# A nanobody against the Sm D2 protein of Lotharella

The target was small nuclear ribonucleoprotein Sm D2: MDDNNSKFGSGPFILLKKSLTASAKIYVLTNDHHKFTGYLRSFDKHCNLIIENVTEIWHEKKKNNKKIITKEKYSPIIFLRGDTIIIVSKFHAN

The starting binder was a nanobody: QVQLQESGGGLVQPGGSLRLSCAASGSTSGIDINGWYRQAPGKQRELVAAIRRDGSTIYADSVKGRFTISRDNAKNTVYLQMNSLKPEDTAVYYCTATVNSISKRYWGQGTQVTVSS

Backbone model:
Amino acid sequence: MDDNNSKFGSGPFILLKKSLTASAKIYVLTNDHHKFTGYLRSFDKHCNLIIENVTEIWHEKKKNNKKIITKEKYSPIIFLRGDTIIIVSKFHAN
Amino acid sequence: QVQLQESGGGLVQPGGSLRLSCAASGSTSGIDINGWYRQAPGKQRELVAAIRRDGSTIYADSVKGRFTISRDNAKNTVYLQMNSLKPEDTAVYYCTATVNSISKRYWGQGTQVTVSS
Repeated sequence: MDDNNSKFGSGPFILLKKSLTASAKIYVLTNDHHKFTGYLRSFDKHCNLIIENVTEIWHEKKKNNKKIITKEKYSPIIFLRGDTIIIVSKFHAN
Repeated sequence: QVQLQESGGGLVQPGGSLRLSCAASGSTSGIDINGWYRQAPGKQRELVAAIRRDGSTIYADSVKGRFTISRDNAKNTVYLQMNSLKPEDTAVYYCTATVNSISKRYWGQGTQVTVSS
């Protein structure tokens, strides 16, 4: 039982292992409030990620905070540093 | 536009070492990520290693501890040091460079690595 209940195996590392094996699409939120979706290709013990076919979405405020603009960008590959990641989850499309 | 040329492949015995080089030319200042992929006959191309502009690196599990990616910015050259080579490492190795500002990934032509007695 103790061998199957690792403290370091819960949360994002379990999800990352499963997502890598399944070549699954994941969702990542970073501390600058950027949102990334794409296919996980590699990760390490620091939660650094290589993700392919990435859609990145974020919001910018205009001067005087009167307007919020949504930005979107495609990248063929993104290397995300683990220390910038807030949330990793399964990507759920309609 | 970026052009990439691999070199350093060849035939090597199991347990041996090779160092692959990837020379970049053209508009290289915008490269955000350099990488190495490999493709064995009848298999899908797979990521081997990547290095980010800030020097952070990541590796496929199958090569961790044996392969090292590095970059010499003065020479616009990326290296893959491959140690303790196994027959399973036999593949064509491709280098890549990605410029995220224009959402473009460039590929080299590939270099053959063969690990056999």

The site lay mainly on the target's strands, spanning Arg41 to Glu52 and Lys73 to Arg81. It combined the nonpolar Ile50, Pro76, Ile77 and Phe79 with charged residues such as Glu52 and Arg81. The nanobody met it with all three binding loops (CDR1, CDR2 and CDR3) and part of its framework.

The structures and binding effects described here, however plausible, were computed and not measured. Residues are numbered sequentially along each chain, without an antibody numbering scheme. Each variant was made from the running best, initially the starting design.

## R105V

The predicted effect of R105V on binding, judged against the running best, was about neutral. In CDR3, Arg105 had formed a salt bridge with target Glu52 and rested on Pro76. Valine gave up the bridge and lay against Pro76 and Ile77, while binder Thr98 lost contact with Pro76. New nonpolar contact may have offset these losses. The change was not kept.

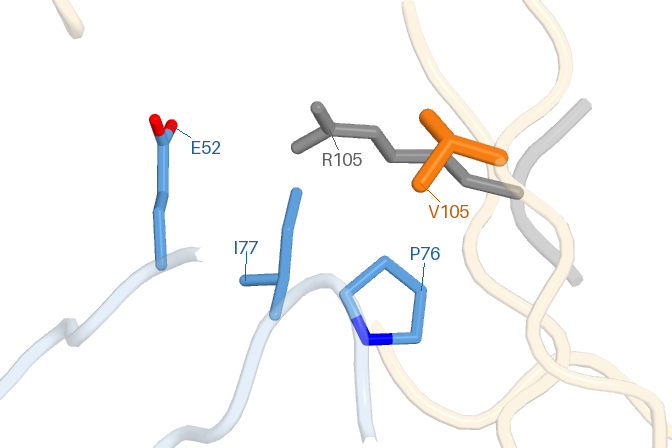
R105V beside target Glu52, Pro76 and Ile77, with the old side chain gray, the new one orange and the target's residues blue. Throughout, dashed lines are the polar contacts of just the one model drawn; some don't hold up in repeat predictions, and the text doesn't count them.

## I58G

The modelled interaction between the target and the I58G variant suffered badly. Ile58, in CDR2, had nestled among target Ser42, Phe43, Asn48, Leu49, Ile50 and Phe79. With glycine there, no reliable bound arrangement emerged, probably because nothing was left to cover this patch.

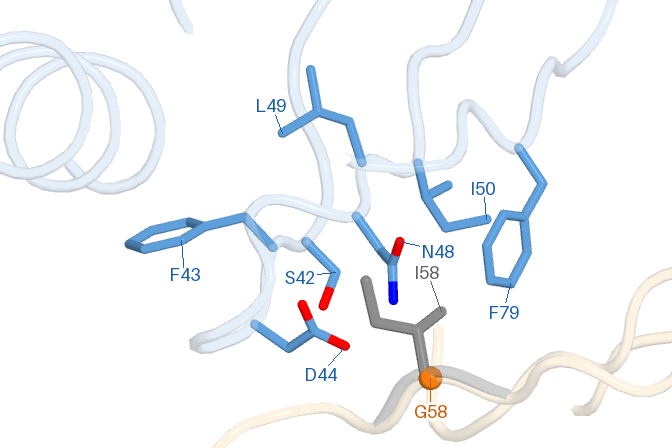
I58G with target Ser42, Phe43, Ile50 and Phe79.

## T57I, T98I and N100I

Together, T57I, T98I and N100I left the binder's predicted hold on the target far looser than that of the running best. In CDR3, Thr98 had lain against target Pro76 and Ile77, while Asn100, like Thr57 in CDR2, had only grazed the target. The variant could not be placed with confidence, and no single isoleucine could be blamed.

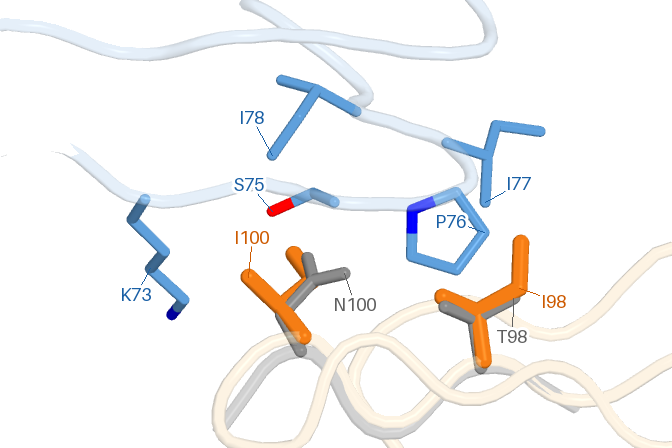
T98I and N100I near target Lys73, Pro76 and Ile77.

## T57S

The computed effect of T57S was roughly neutral. Threonine and serine alike only brushed target Asp44 and Phe79, so the lost methyl group apparently mattered little. The starting design remained the running best.

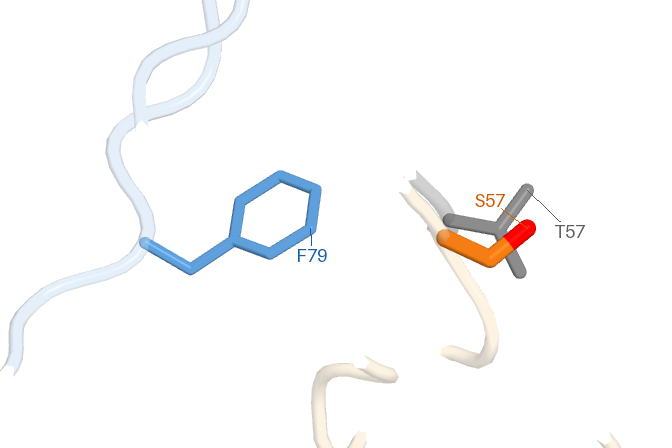
T57S near target Phe79.

## I33R, Y59R and R105L

With I33R, Y59R and R105L, the predicted interaction suffered severely. Ile33, in CDR1, had touched target Ile77, Ile78 and Phe79; the backbone of Tyr59, in CDR2, had hydrogen-bonded to target Ser42; and Arg105 had paired with target Glu52. No dependable complex was obtained. A charge at position 33, facing nonpolar residues, was a plausible cause but was not tested alone.

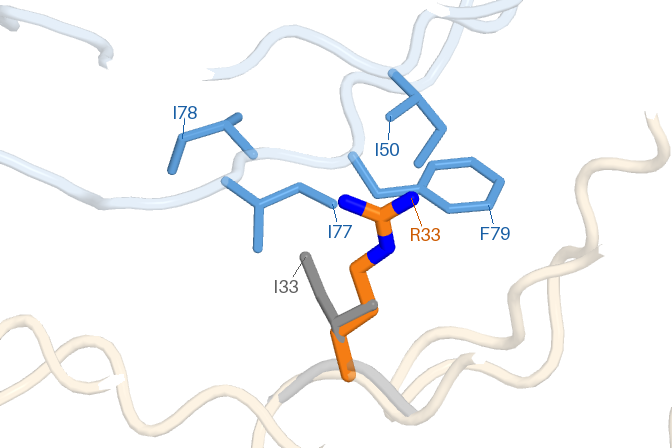
I33R with target Ile50, Ile77, Ile78 and Phe79.

## I33S

I33S left the modelled hold much looser. The variant had no well-defined position on the target, which suggested that a small, polar serine could not replace isoleucine's hydrocarbon against target Ile77, Ile78 and Phe79.

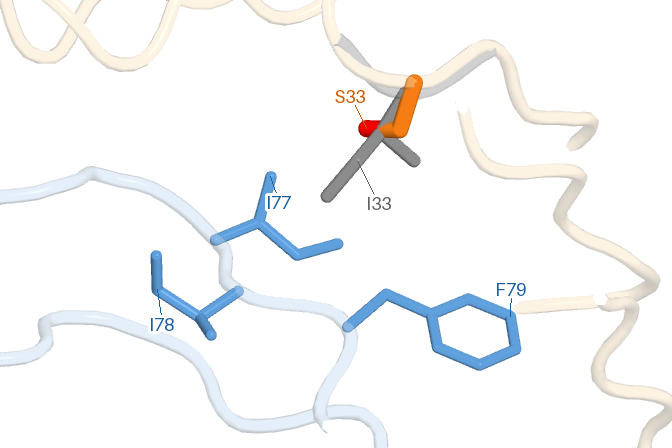
I33S facing target Ile77, Ile78 and Phe79.

## I58L

The predicted effect of I58L, judged against the running best, was an improvement. Leucine retained all of isoleucine's partners and also reached target Asp44. The two side chains match in size but branch at different carbons, so leucine's shape may have suited the patch better. This variant became the running best.

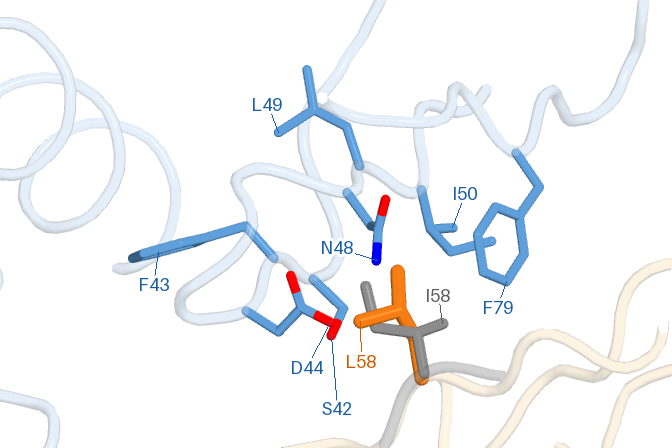
I58L among target Ser42, Phe43, Asp44, Ile50 and Phe79.

## L58I, S101D and S103N

The computed interaction of the L58I, S101D and S103N variant with the target suffered greatly. Ile58 touched the same residues as leucine, including target Asp44. In CDR3, Asp101 still only skimmed target Lys73, and Asn103 kept serine's hydrogen bond to the backbone of target Tyr74. Elsewhere, binder Asn100 lost a backbone hydrogen bond to target Lys73, and binder Arg105 came away from target Pro76. These modest shifts did not fully explain so large a decline.

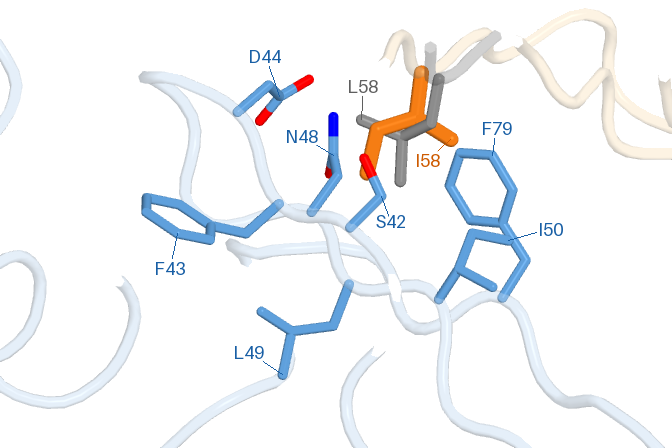
L58I among target Phe43, Asp44, Ile50 and Phe79.

## D54L, S56P and S103L

D54L, S56P and S103L left the expected hold far looser. In CDR2, Asp54 had made a salt bridge and Ser56 a hydrogen bond with target Arg81, while Ser103 had bonded to target Tyr74. None of the new side chains could make such bonds, and proline also restricts the backbone. Any of these effects might explain why no credible complex emerged.

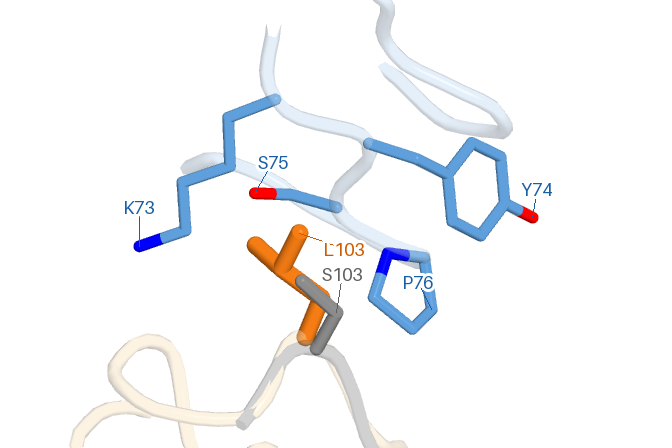
S103L beside target Lys73, Tyr74, Ser75 and Pro76.

## L58Y, Y59I and R105Y

The predicted effect of L58Y, Y59I and R105Y was a large reduction in binding, and the variant's placement was uncertain. Tyrosine may have been too bulky for the space Leu58 had occupied. However, the changes also removed the charge opposite target Glu52 and altered the residue bonded to target Ser42, so the cause remained unresolved.

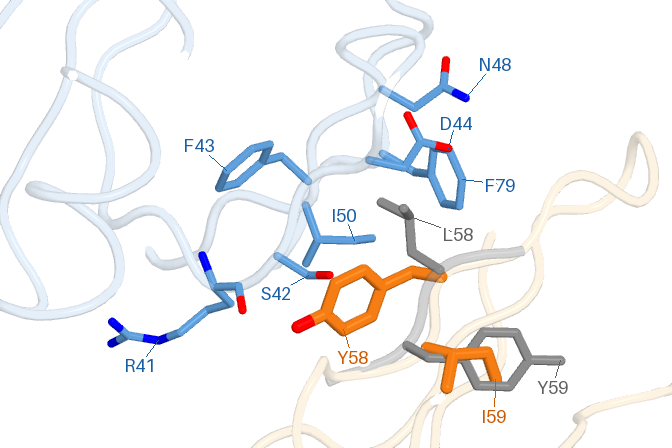
L58Y and Y59I near target Arg41, Ser42, Phe43 and Phe79.

## R52N

The modelled interaction between the target and the R52N variant benefited. Arg52, in CDR2, had hydrogen-bonded to the backbone of target Phe79 and leaned on Phe79 and Arg81. Asparagine kept only the packing against Phe79, so the contacts did not explain the gain. Removing a positive charge beside target Arg81 may have relieved repulsion. R52N was carried forward alongside I58L.

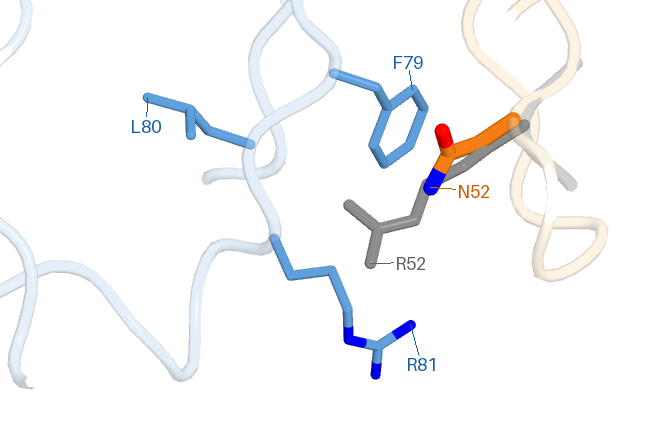
R52N beside target Phe79, Leu80 and Arg81.

## I33L, Y59V and N100S

I33L, Y59V and N100S left the predicted hold looser than that of the new running best. Leu33 added target Ile50 and Ile78 to the existing contacts with Ile77 and Phe79, and Val59 kept the backbone bond to target Ser42. Ser100 retained the bond to target Lys73 but lost asparagine's bond to the Ile77 backbone. Binder Thr98 and Ser103 also lost their packing against target Pro76 and Tyr74, respectively. A less well seated CDR3 may have outweighed the added contacts.

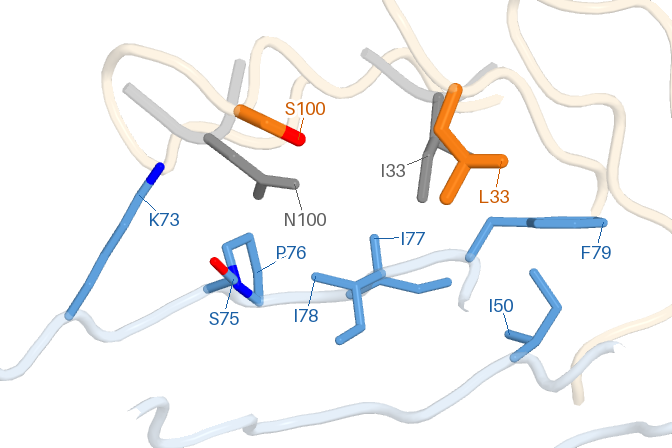
I33L and N100S with target Ile50, Lys73, Ile77 and Phe79.

## L58G, N100S and S101Y

The computed effect of L58G, N100S and S101Y was a steep reduction in binding, with no trustworthy bound structure. The changes removed both leucine's broad contact and the asparagine that had bonded to target Ile77; Ser101 had scarcely reached target Lys73. The earlier glycine result made position 58 the likeliest cause.

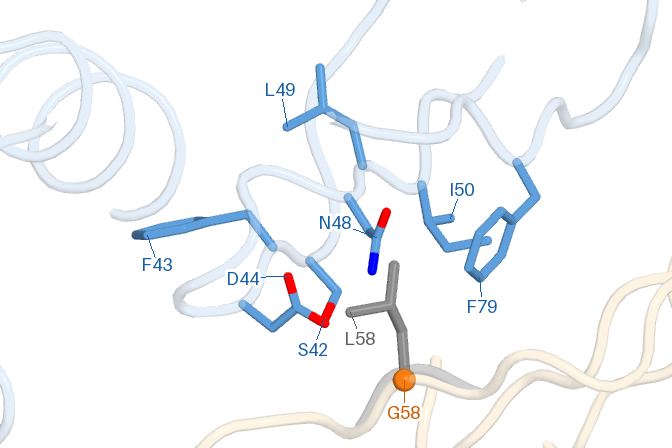
L58G with target Phe43, Asn48, Ile50 and Phe79.

## L58G

With L58G alone, the predicted interaction suffered heavily. Again the binder could not be positioned reliably. Losing the side chain that had lain against target Phe43, Ile50 and Phe79, perhaps compounded by glycine's flexibility, appeared sufficient without any change in CDR3.

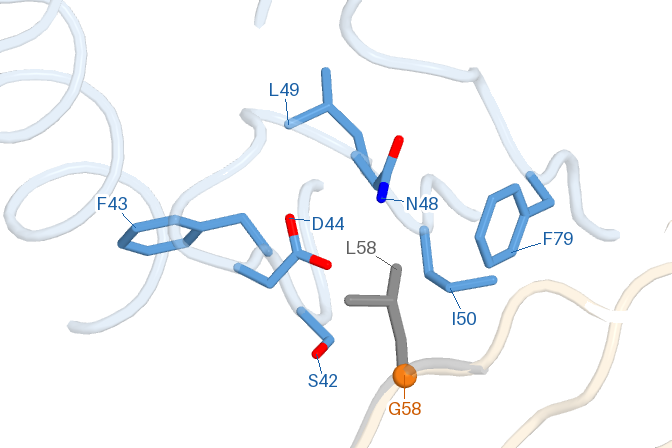
L58G facing target Ser42, Asp44, Leu49 and Phe79.

## A50W

A50W left the modelled hold far looser. Ala50, in CDR2, had been in direct contact with target Ile50. A space that suited a methyl group probably could not admit an indole ring, and no convincing complex was found.

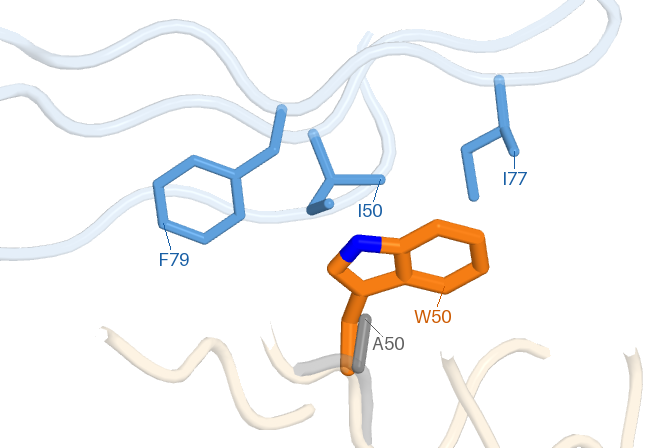
A50W near target Ile50, Ile77 and Phe79.

## N52L

The predicted effect of N52L was a sharp reduction in binding. Asn52 had rested against target Phe79, yet leucine, similar in size and more hydrophobic, gave no dependable binding geometry. Since both arginine and asparagine had been accommodated, the position seemed to need a polar group. The running best still carried only I58L and R52N.

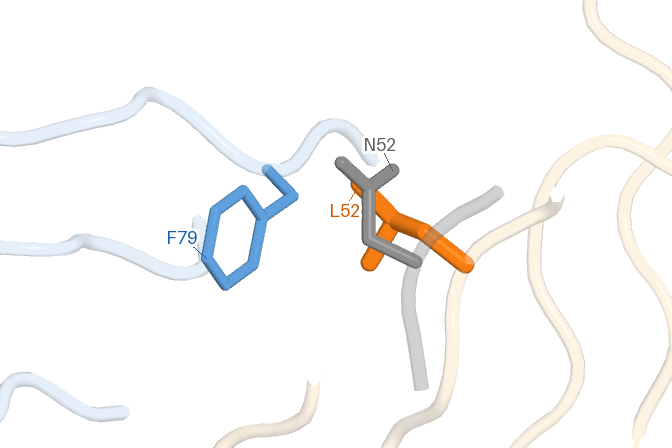
N52L beside target Phe79.

## I33V, Y59K and R105M

The computed interaction of the I33V, Y59K and R105M variant with the target benefited. Val33 kept contact with target Ile77 but gave up Phe79, and Lys59 preserved the backbone bond to target Ser42. Met105 stayed against target Pro76 and Ile77, losing arginine's salt bridge to Glu52 and hydrogen bond to the Pro76 backbone. Methionine may have been easier to bury than a charge, but the contacts did not explain the gain, and no change was tested separately. All three entered the running best.

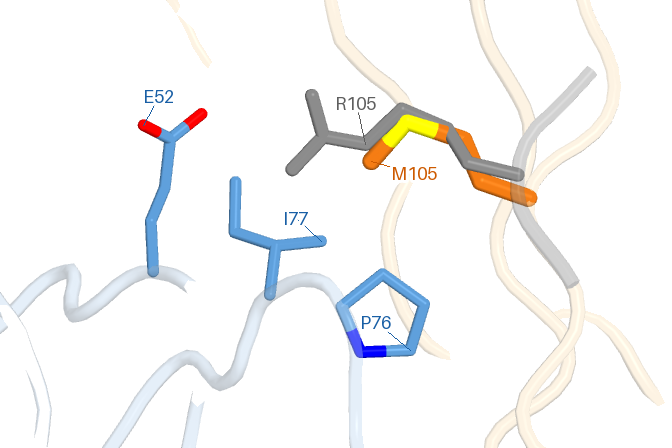
R105M beside target Glu52, Pro76 and Ile77.

## L58A

L58A left the predicted hold looser than that of the running best. Of leucine's partners, alanine reached only target Ile50 and Phe79. Binder Leu47 and Ala50 lost contact with target Ile50, and the salt bridge from Asp54 to target Arg81 broke. New contacts from binder Val33 and Ala50 to target Phe79, and from Asn100 to target Ser75, apparently did not compensate. Leucine was retained.

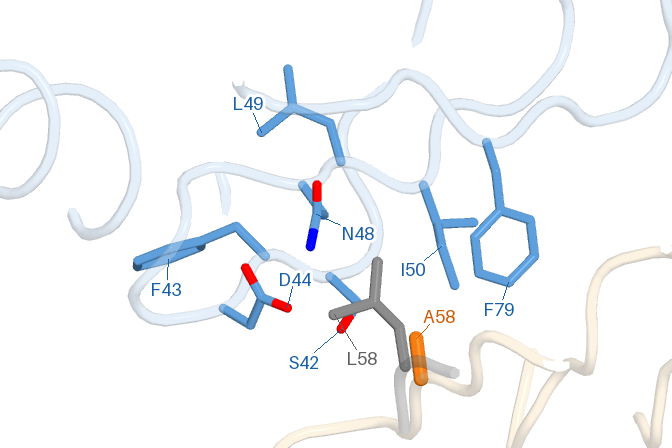
L58A among target Ser42, Phe43, Ile50 and Phe79.

## The final design

The best design overall carried I33V, R52N, I58L, Y59K and R105M: QVQLQESGGGLVQPGGSLRLSCAASGSTSGIDVNGWYRQAPGKQRELVAAINRDGSTLKADSVKGRFTISRDNAKNTVYLQMNSLKPEDTAVYYCTATVNSISKMYWGQGTQVTVSS

Its predicted binding was far better than that of the start, although the modelled interface was only moderately certain.

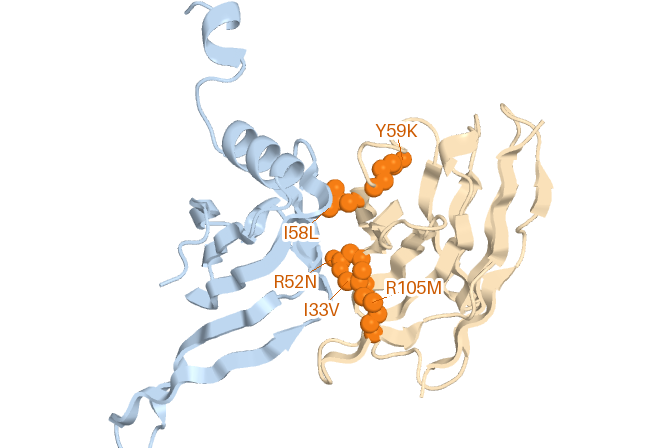
The final complex, with the target pale blue, the binder pale orange and the side chains that differ from the start as orange spheres.

## What the target wants from a binder

The predictions favored hydrophobic side chains of fitting size against target Ile50, Ile77 and Phe79. Binder position 58 gave the clearest case: leucine surpassed isoleucine, alanine fell short, and glycine was very costly. Position 33 accommodated isoleucine or valine but not serine, and position 50 suited alanine far better than tryptophan.

Around this core, the favored design had a small, neutral, polar asparagine at 52. It kept Asp54 and Ser56 bonded to target Arg81, framework Tyr37 to target Glu52, and Asn100 and Ser103 to the target's backbone, though none of these was changed alone. Position 59 bonded through its backbone and accepted lysine, while 105 could trade its salt bridge for nonpolar contact with target Pro76 and Ile77.

The predictions argued against shrinking position 58, crowding 50, making 33 polar or 52 hydrophobic, and removing several polar contacts at once.